# Reading the interface of a minibinder for 14 kDa phosphohistidine phosphatase

Our target sequence comes from the 14 kDa phosphohistidine phosphatase of jawed vertebrates: MAEAGLQRIQVVDIDPDGVFKYVLIRVSLREGSDEYKDIVRGYSWAEYHADIYDKVAAEIEKDRVYDCECLGGGRINHSSGSKKIHIYGYSVVIHPC

Our starting design is an 81-residue minibinder: SSESVDIKIDKNGKVKIKSDNPELKKKLEEIVKIYSKDPKKAIKLLGSDSKLSFALLLISFLPAYKKDGYDKTITSEEPDQ

A model of the two together, with the target as the first chain:
Amino acid sequence: MAEAGLQRIQVVDIDPDGVFKYVLIRVSLREGSDEYKDIVRGYSWAEYHADIYDKVAAEIEKDRVYDCECLGGGRINHSSGSKKIHIYGYSVVIHPC
Amino acid sequence: SSESVDIKIDKNGKVKIKSDNPELKKKLEEIVKIYSKDPKKAIKLLGSDSKLSFALLLISFLPAYKKDGYDKTITSEEPDQ
């Protein structure tokens, strides 16, 4: 079912170490429900927030079951070895993409 | 500046919120408390107020980084944008 597929989408996927950009994405069902799931994606390979959003949204929307919306982004400083994460610079960008 | 918010989540999952805006601080504390028991209700409370952008971020991270031993800090201001 489409709602069960929404539960399988990983909530957070970010690089284990570094200072990198992240985006907050709302994933909703295209039809049949107002249910949604907010997810975080952050990667060192990205020069711009839109690079992350465009790639992730294309992957999720491939099945034509889900719609994605970029809710904003910022930066993460993550040290998985020290178990420390600093999330900063959050900006609500209504139309980043 | 006038809407600065700092959120720290210690290794035991305890949340401390600092804000120069006492109404915002109170609302964030309420949302964090509700989220642990009813995440959908917490998200609905957040979605009606764009000033709570950090509560959106906090709610999205809590399930993934609620694990023991992580020191988590979320700040509203960009220190070196």
């Amino acid at each position: 079912m489409a709602e069960a597929g929404l539960q399988r989408i990983q909530v957070v996927d970010i690089d284990p170490d570094g200072v990198f950009k992240y985006v907050l994405i709302r994933v909703s069902l295209r039809e049949g429900s107002d249910e949604y799931k907010d997810i975080v994606r952050g990667y060192s390979w990205a020069e711009y927030h839109a690079d992350i959003y465009d790639k992730v949204a294309a992957e999720i929307e491939k099945d034509r079951v889900y719609d994605c919306e970029c809710l904003g982004g910022g930066r993460i400083n993550h040290s998985s070895g020290s178990k420390k994460i600093h999330i900063y610079g959050y900006s609500v960008v209504i139309h980043p993409c | 500046s006038s809407e600065s918010v700092d959120i720290k989540i210690d290794k035991n999952g305890k949340v401390k919120i600092k804000s120069d805006n006492p109404e915002l601080k109170k609302k964030l504390e309420e949302i964090v408390k509700i989220y642990s028991k009813d995440p959908k209700k917490a998200i609905k409370l957040l979605g009606s107020d764009s000033k709570l952008s950090f509560a959106l971020l906090l709610i999205s991270f809590l399930p993934a980084y609620k694990k023991d031993g992580y020191d988590k800090t979320i700040t509203s201001e960009e220190p070196d944008q």

The site lies mostly on the target's β-strands. It offers hydrophobic side chains, including Val12, Leu24, Val40, Ile85 and Ile87, along with polar and charged ones such as Arg26, Glu69, His78 and Lys83. Every structure and binding effect described here is a computational prediction, not a measurement.

We compare each variant with its parent, the best design so far, and carry a mutation forward only if it improves on that parent.

## Helix 3 and the loop and strand beyond it

We begin with L56F, in the binder's helix 3. The starting design cannot be placed reliably on the target, so we cannot say what Leu56, or any of its other residues, touches. The complex bearing L56F is predicted to be looser than the parent's. Its placement is also uncertain, so no contact explains the cost of the larger ring.

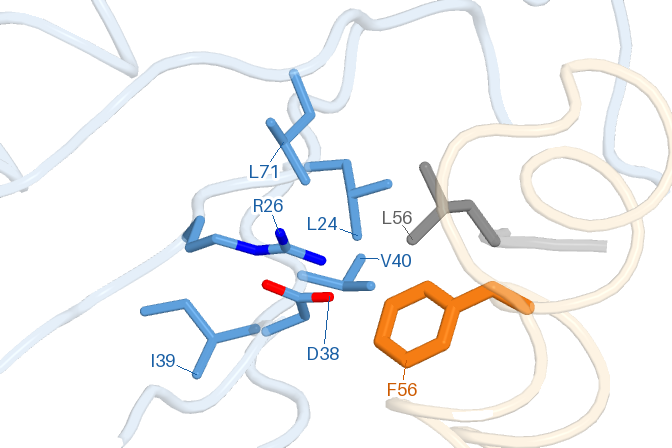
L56F is shown with the old side chain in gray, the new one in orange and target residues, including Leu24, Arg26 and Val40, in blue. In every panel, a dashed line is a polar contact in that particular model; the text follows the consensus of the predictions, so the two can differ.

G69A adds a methyl group to a flexible glycine in the binder's loop. In the predictions, this form performs on a par with the parent, and it still has no dependable position on the target.

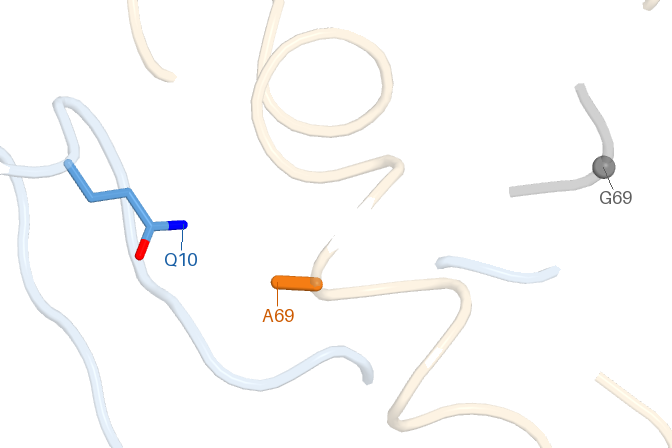
G69A is shown with target Gln10, the parent overlaid on the variant's pose.

I74L moves the branch point of a side chain in the binder's strand 3. The predicted strength of binding shrinks. We have no trustworthy contacts, though one possibility is that β-branched isoleucine suits a strand better.

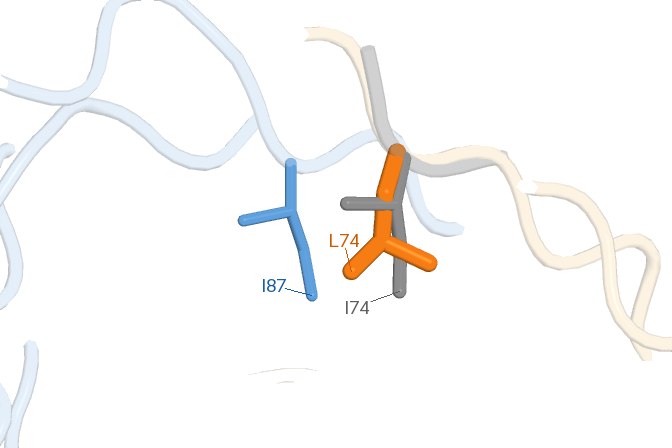
I74L is shown with target Ile87.

Back in helix 3, F54D trades an aromatic ring for a short acid. The modelled complex is likely looser than the parent's. Losing hydrophobic surface may be the cause, but the docking remains unresolved.

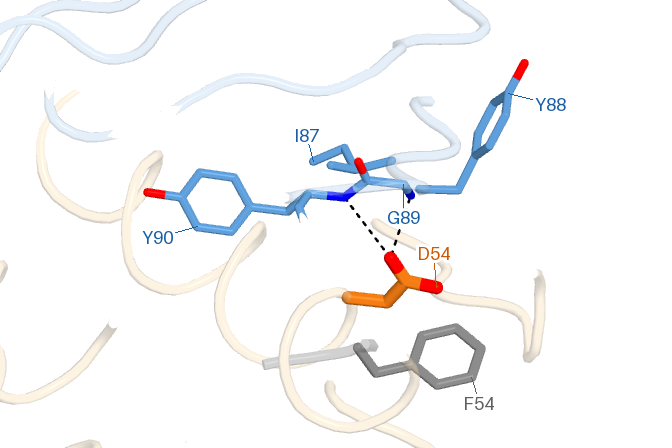
F54D is shown with target Ile87 through Tyr90, the parent overlaid on the variant's pose.

Y70V replaces the binder's loop tyrosine with a small, branched residue. This form is predicted to perform worse than the parent. The ring and its hydroxyl are gone, but without a reliable pose we cannot name a lost contact.

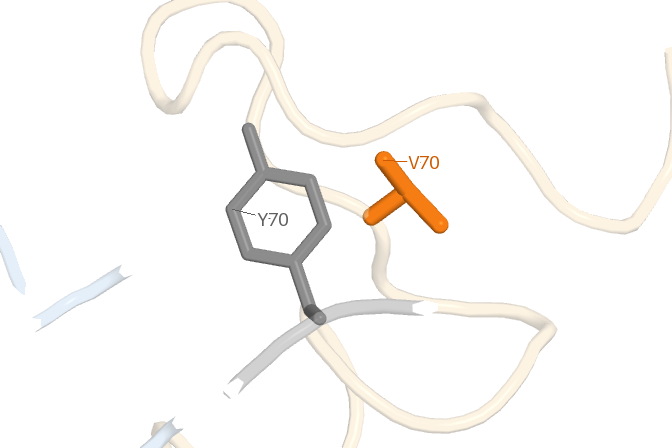
Y70V is shown with the parent overlaid on the variant's pose and no target residue near enough to draw.

L57V shortens a hydrophobic side chain in helix 3. The computed strength of binding persists, as does the uncertainty over where the binder sits.

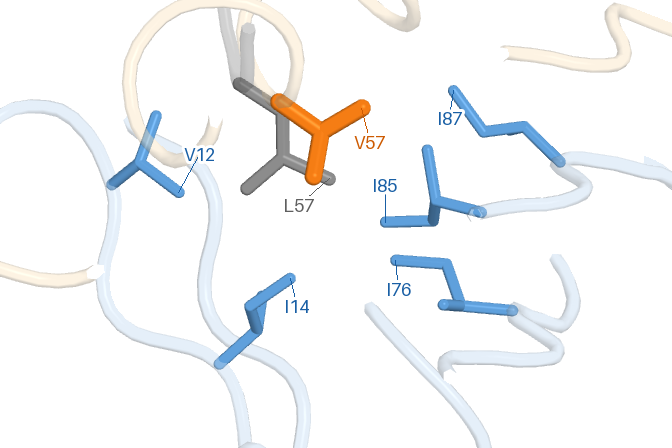
L57V is shown with target residues including Val12, Ile85 and Ile87, the parent overlaid on the variant's pose.

Y65F removes a hydroxyl farther along the same helix. We expect a looser complex than the parent's. That suggests a use for the hydroxyl, although neither model is firm enough to identify a partner.

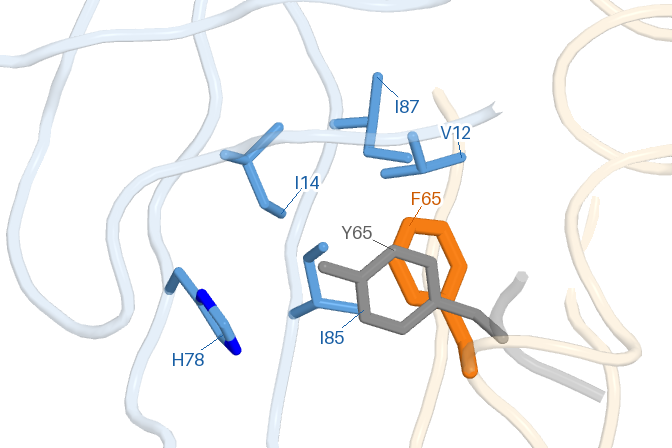
Y65F is shown with target residues including Val12, His78 and Ile85.

K72I replaces a long, charged side chain in strand 3, its contacts likewise unknown, with a β-branched hydrophobic one. This form is predicted to perform far better, and it becomes the parent. The binder now has a credible pose, in which Ile72 just grazes target Ile85. So light a contact seems too little to explain the gain, and isoleucine may also steady the strand for pairing with the target.

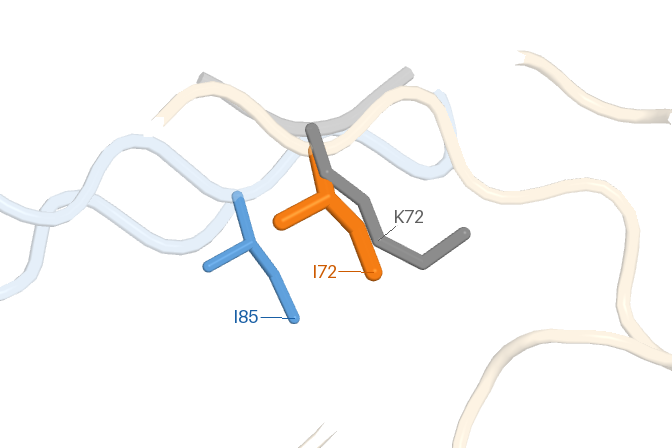
K72I is shown with target Ile85.

## Helix 3 beside the target's Val40

Next comes S60T. Binder Ser60 brushes target Val11, Val12, Leu24, Asp38 and Val40. With threonine, the predicted strength of binding holds about level, so serine stays. Thr60 rests against target Val40, but its extra methyl apparently adds little overall.

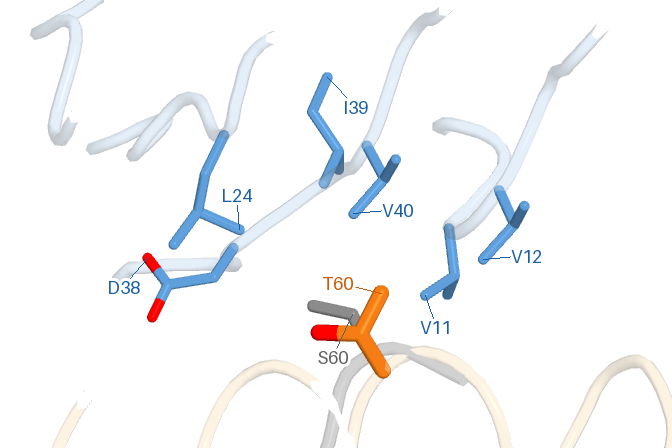
S60T is shown with target residues including Leu24, Asp38 and Val40.

## The loop facing the target's His78 and Lys83

We return to Y70V, now alongside Ile72. In this parent, Tyr70 hydrogen-bonds to target His78 and lies against target Lys83, Lys84 and Ile85. The variant's complex is predicted to be looser. Val70 keeps only the Ile85 contact, and the binder shifts. Its Tyr65 picks up His78 and Lys83, and its Asp68 leans on Lys83, but its Ile43, Leu56 and Phe61 lose target Tyr36, Leu24 and Val40, respectively. Tyrosine seems to help position the whole binder.

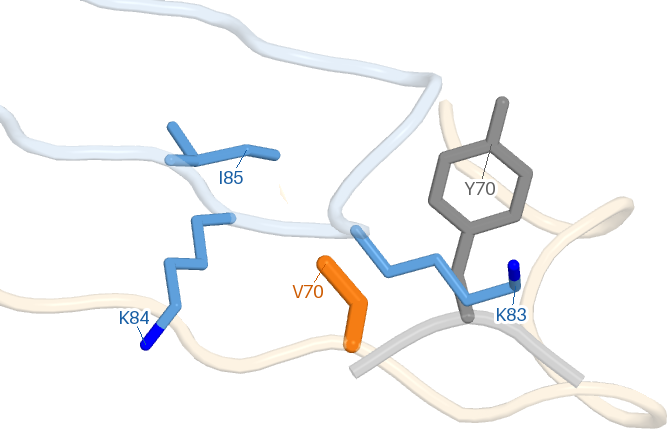
Y70V is shown with target Lys83, Lys84 and Ile85, the parent overlaid on the variant's pose.

Y70E puts an acid in place of that same ring, beside the two target lysines. This form performs far worse than the parent in the predictions, and it can no longer be placed with confidence. Taken with valine, this suggests that the position needs a broad aromatic surface, for which an opposite charge is no substitute.

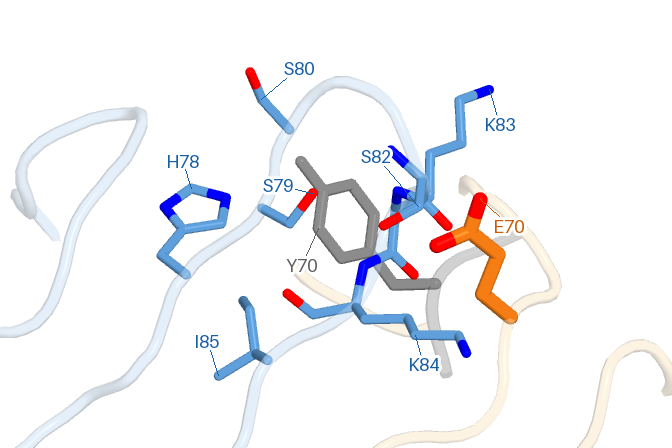
Y70E is shown with target residues including His78, Lys83 and Ile85, the variant overlaid on the parent's pose.

D68Q neutralizes a binder loop residue whose backbone hydrogen-bonds to target Lys83. The computed strength of binding persists, and we keep the parent. The hydrogen bond persists too, which makes sense for a bond that does not use the side chain.

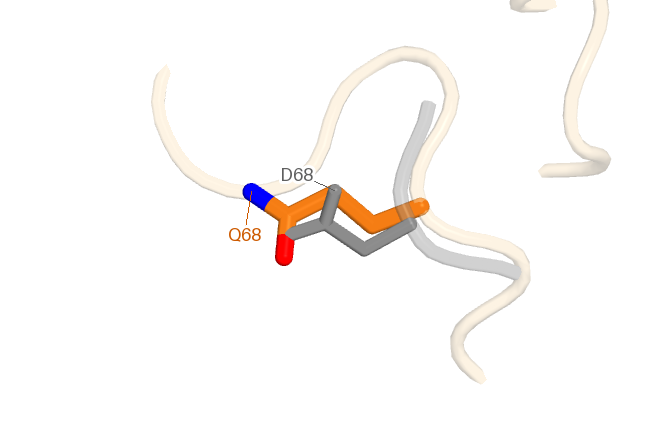
D68Q is shown with no target residue near enough to draw.

D68K reverses the charge at that same backbone contact. The complex is predicted to be tighter, so Lys68 joins Ile72 in the parent. We still see only the backbone bond to target Lys83, so the contacts do not explain the gain. Since glutamine makes little difference, simply removing the acid is probably not the reason.

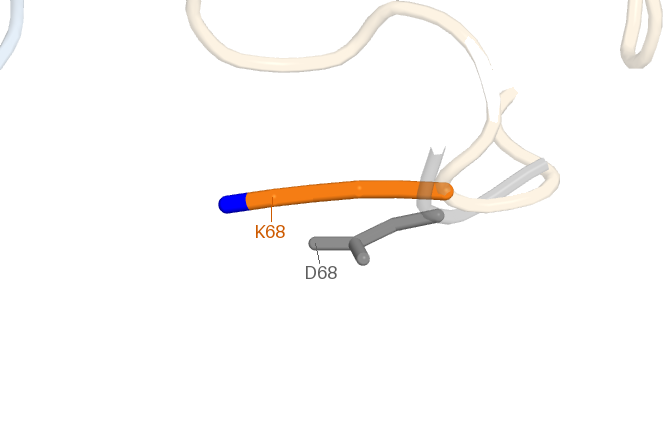
D68K is shown with no target residue within drawing distance.

## The aromatic residues of helix 3

Y65L replaces a binder ring that lies against target Val12 and Ile85. This form is expected to perform worse than the parent. Leu65 finds no lasting contact, and the binder shifts: its Phe61 leaves Val12 and Ile85, and its Gly47 loses a backbone hydrogen bond to target Arg26. Phenylalanine also falls short in the starting design, so tyrosine's reach and hydroxyl may both matter.

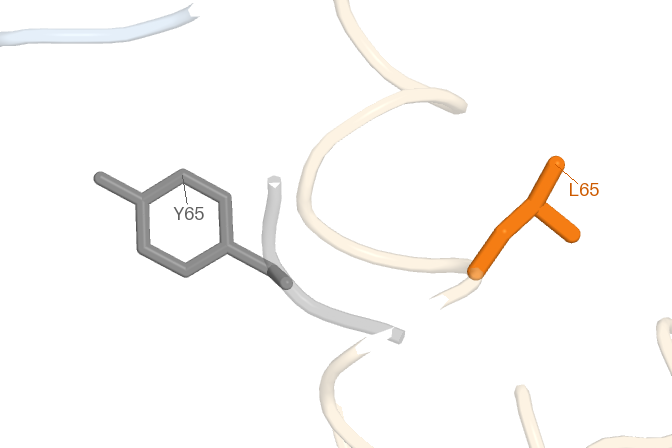
Y65L is shown with the parent overlaid on the variant's pose and no target residue near enough to draw.

F61Y adds a hydroxyl to a binder ring nestled among target Val12, Val40, Ile85 and Ile87. The predicted strength of binding shrinks. Tyr61 meets target Val11 and Asp38 instead. Binder Ala64 loses Val12, while binder Ile43 and Gly47 lose backbone hydrogen bonds to target Tyr36 and Arg26. Burying a hydroxyl without a partner is costly, which probably drives the ring off the hydrophobic patch.

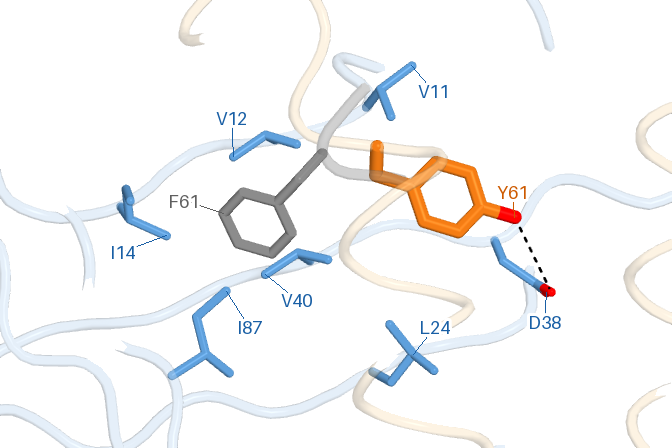
F61Y is shown with target residues including Val11, Val12, Asp38 and Val40.

## Helix 2 beside the target's Arg26

G47K gives a long, positive side chain to the helix 2 glycine whose backbone bonds to target Arg26. The complex is predicted to be far tighter, and this variant becomes the parent. Lys47 forms a salt bridge with target Glu69, despite sitting near the like charge of Arg26. Elsewhere, binder Thr75 and Glu78 gain contact with target Tyr88, while binder Ile43 loses its backbone bond to target Tyr36 and binder Ser53 leaves target Tyr90. The salt bridge plausibly outweighs the repulsion, and replacing glycine may also stabilize the helix.

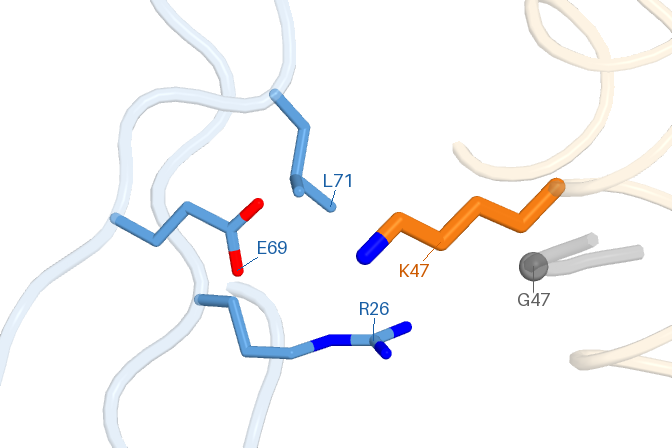
G47K is shown with target Arg26, Glu69 and Leu71, the earlier binder overlaid on the variant's pose.

K47R places a different positive group by target Glu69 and Arg26. This form is predicted to perform on a par with the parent, so lysine stays. Arg47 keeps both the salt bridge and the like-charged neighbor, suggesting that either long cation serves.

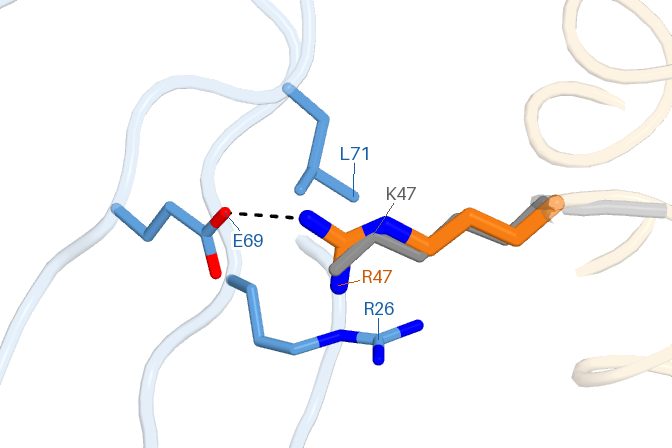
K47R is shown with target Arg26, Glu69 and Leu71.

## The whole interface

The best design carries K72I, D68K and G47K. Its interface is modelled with confidence, and its predicted binding is far better than the starting design's.

Here is its sequence: SSESVDIKIDKNGKVKIKSDNPELKKKLEEIVKIYSKDPKKAIKLLKSDSKLSFALLLISFLPAYKKKGYDITITSEEPDQ

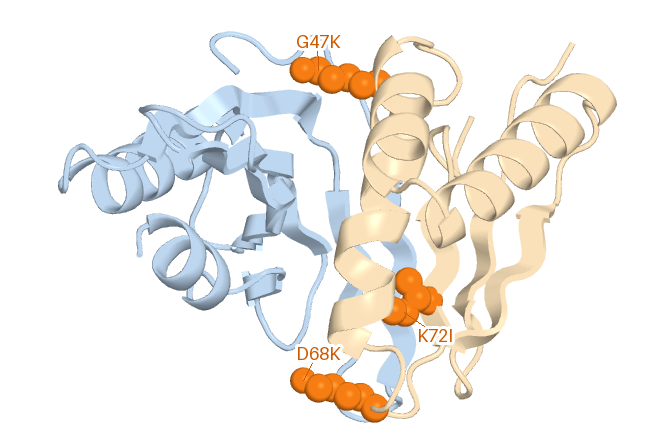
The final complex is shown with the target in pale blue, the binder in pale orange and the side chains changed by G47K, D68K and K72I as orange spheres.

So what does this target want? The predictions favor a binder strand, residues 71 to 75, that pairs backbone to backbone with target Lys83, Ile85 and Ile87. Along that strand, they prefer isoleucine to lysine at 72 and, in the starting design, to leucine at 74.

They also favor a helix that covers the target's hydrophobic face. Binder Phe61 sits among target Val12, Val40, Ile85 and Ile87, supported by binder Tyr65. Binder Leu56 and Leu57 cover target Leu24, and binder Phe54 meets target Tyr90. Around that core, the models prefer tyrosine at binder position 70 to engage target His78, lysine or arginine at 47 to reach target Glu69, and lysine at 68 for reasons the contacts leave open.

What the predictions discourage is adding a hydroxyl at binder position 61, trading the tyrosines at 65 and 70 for smaller residues, putting an acid at 54 or 70, or enlarging Leu56 to phenylalanine.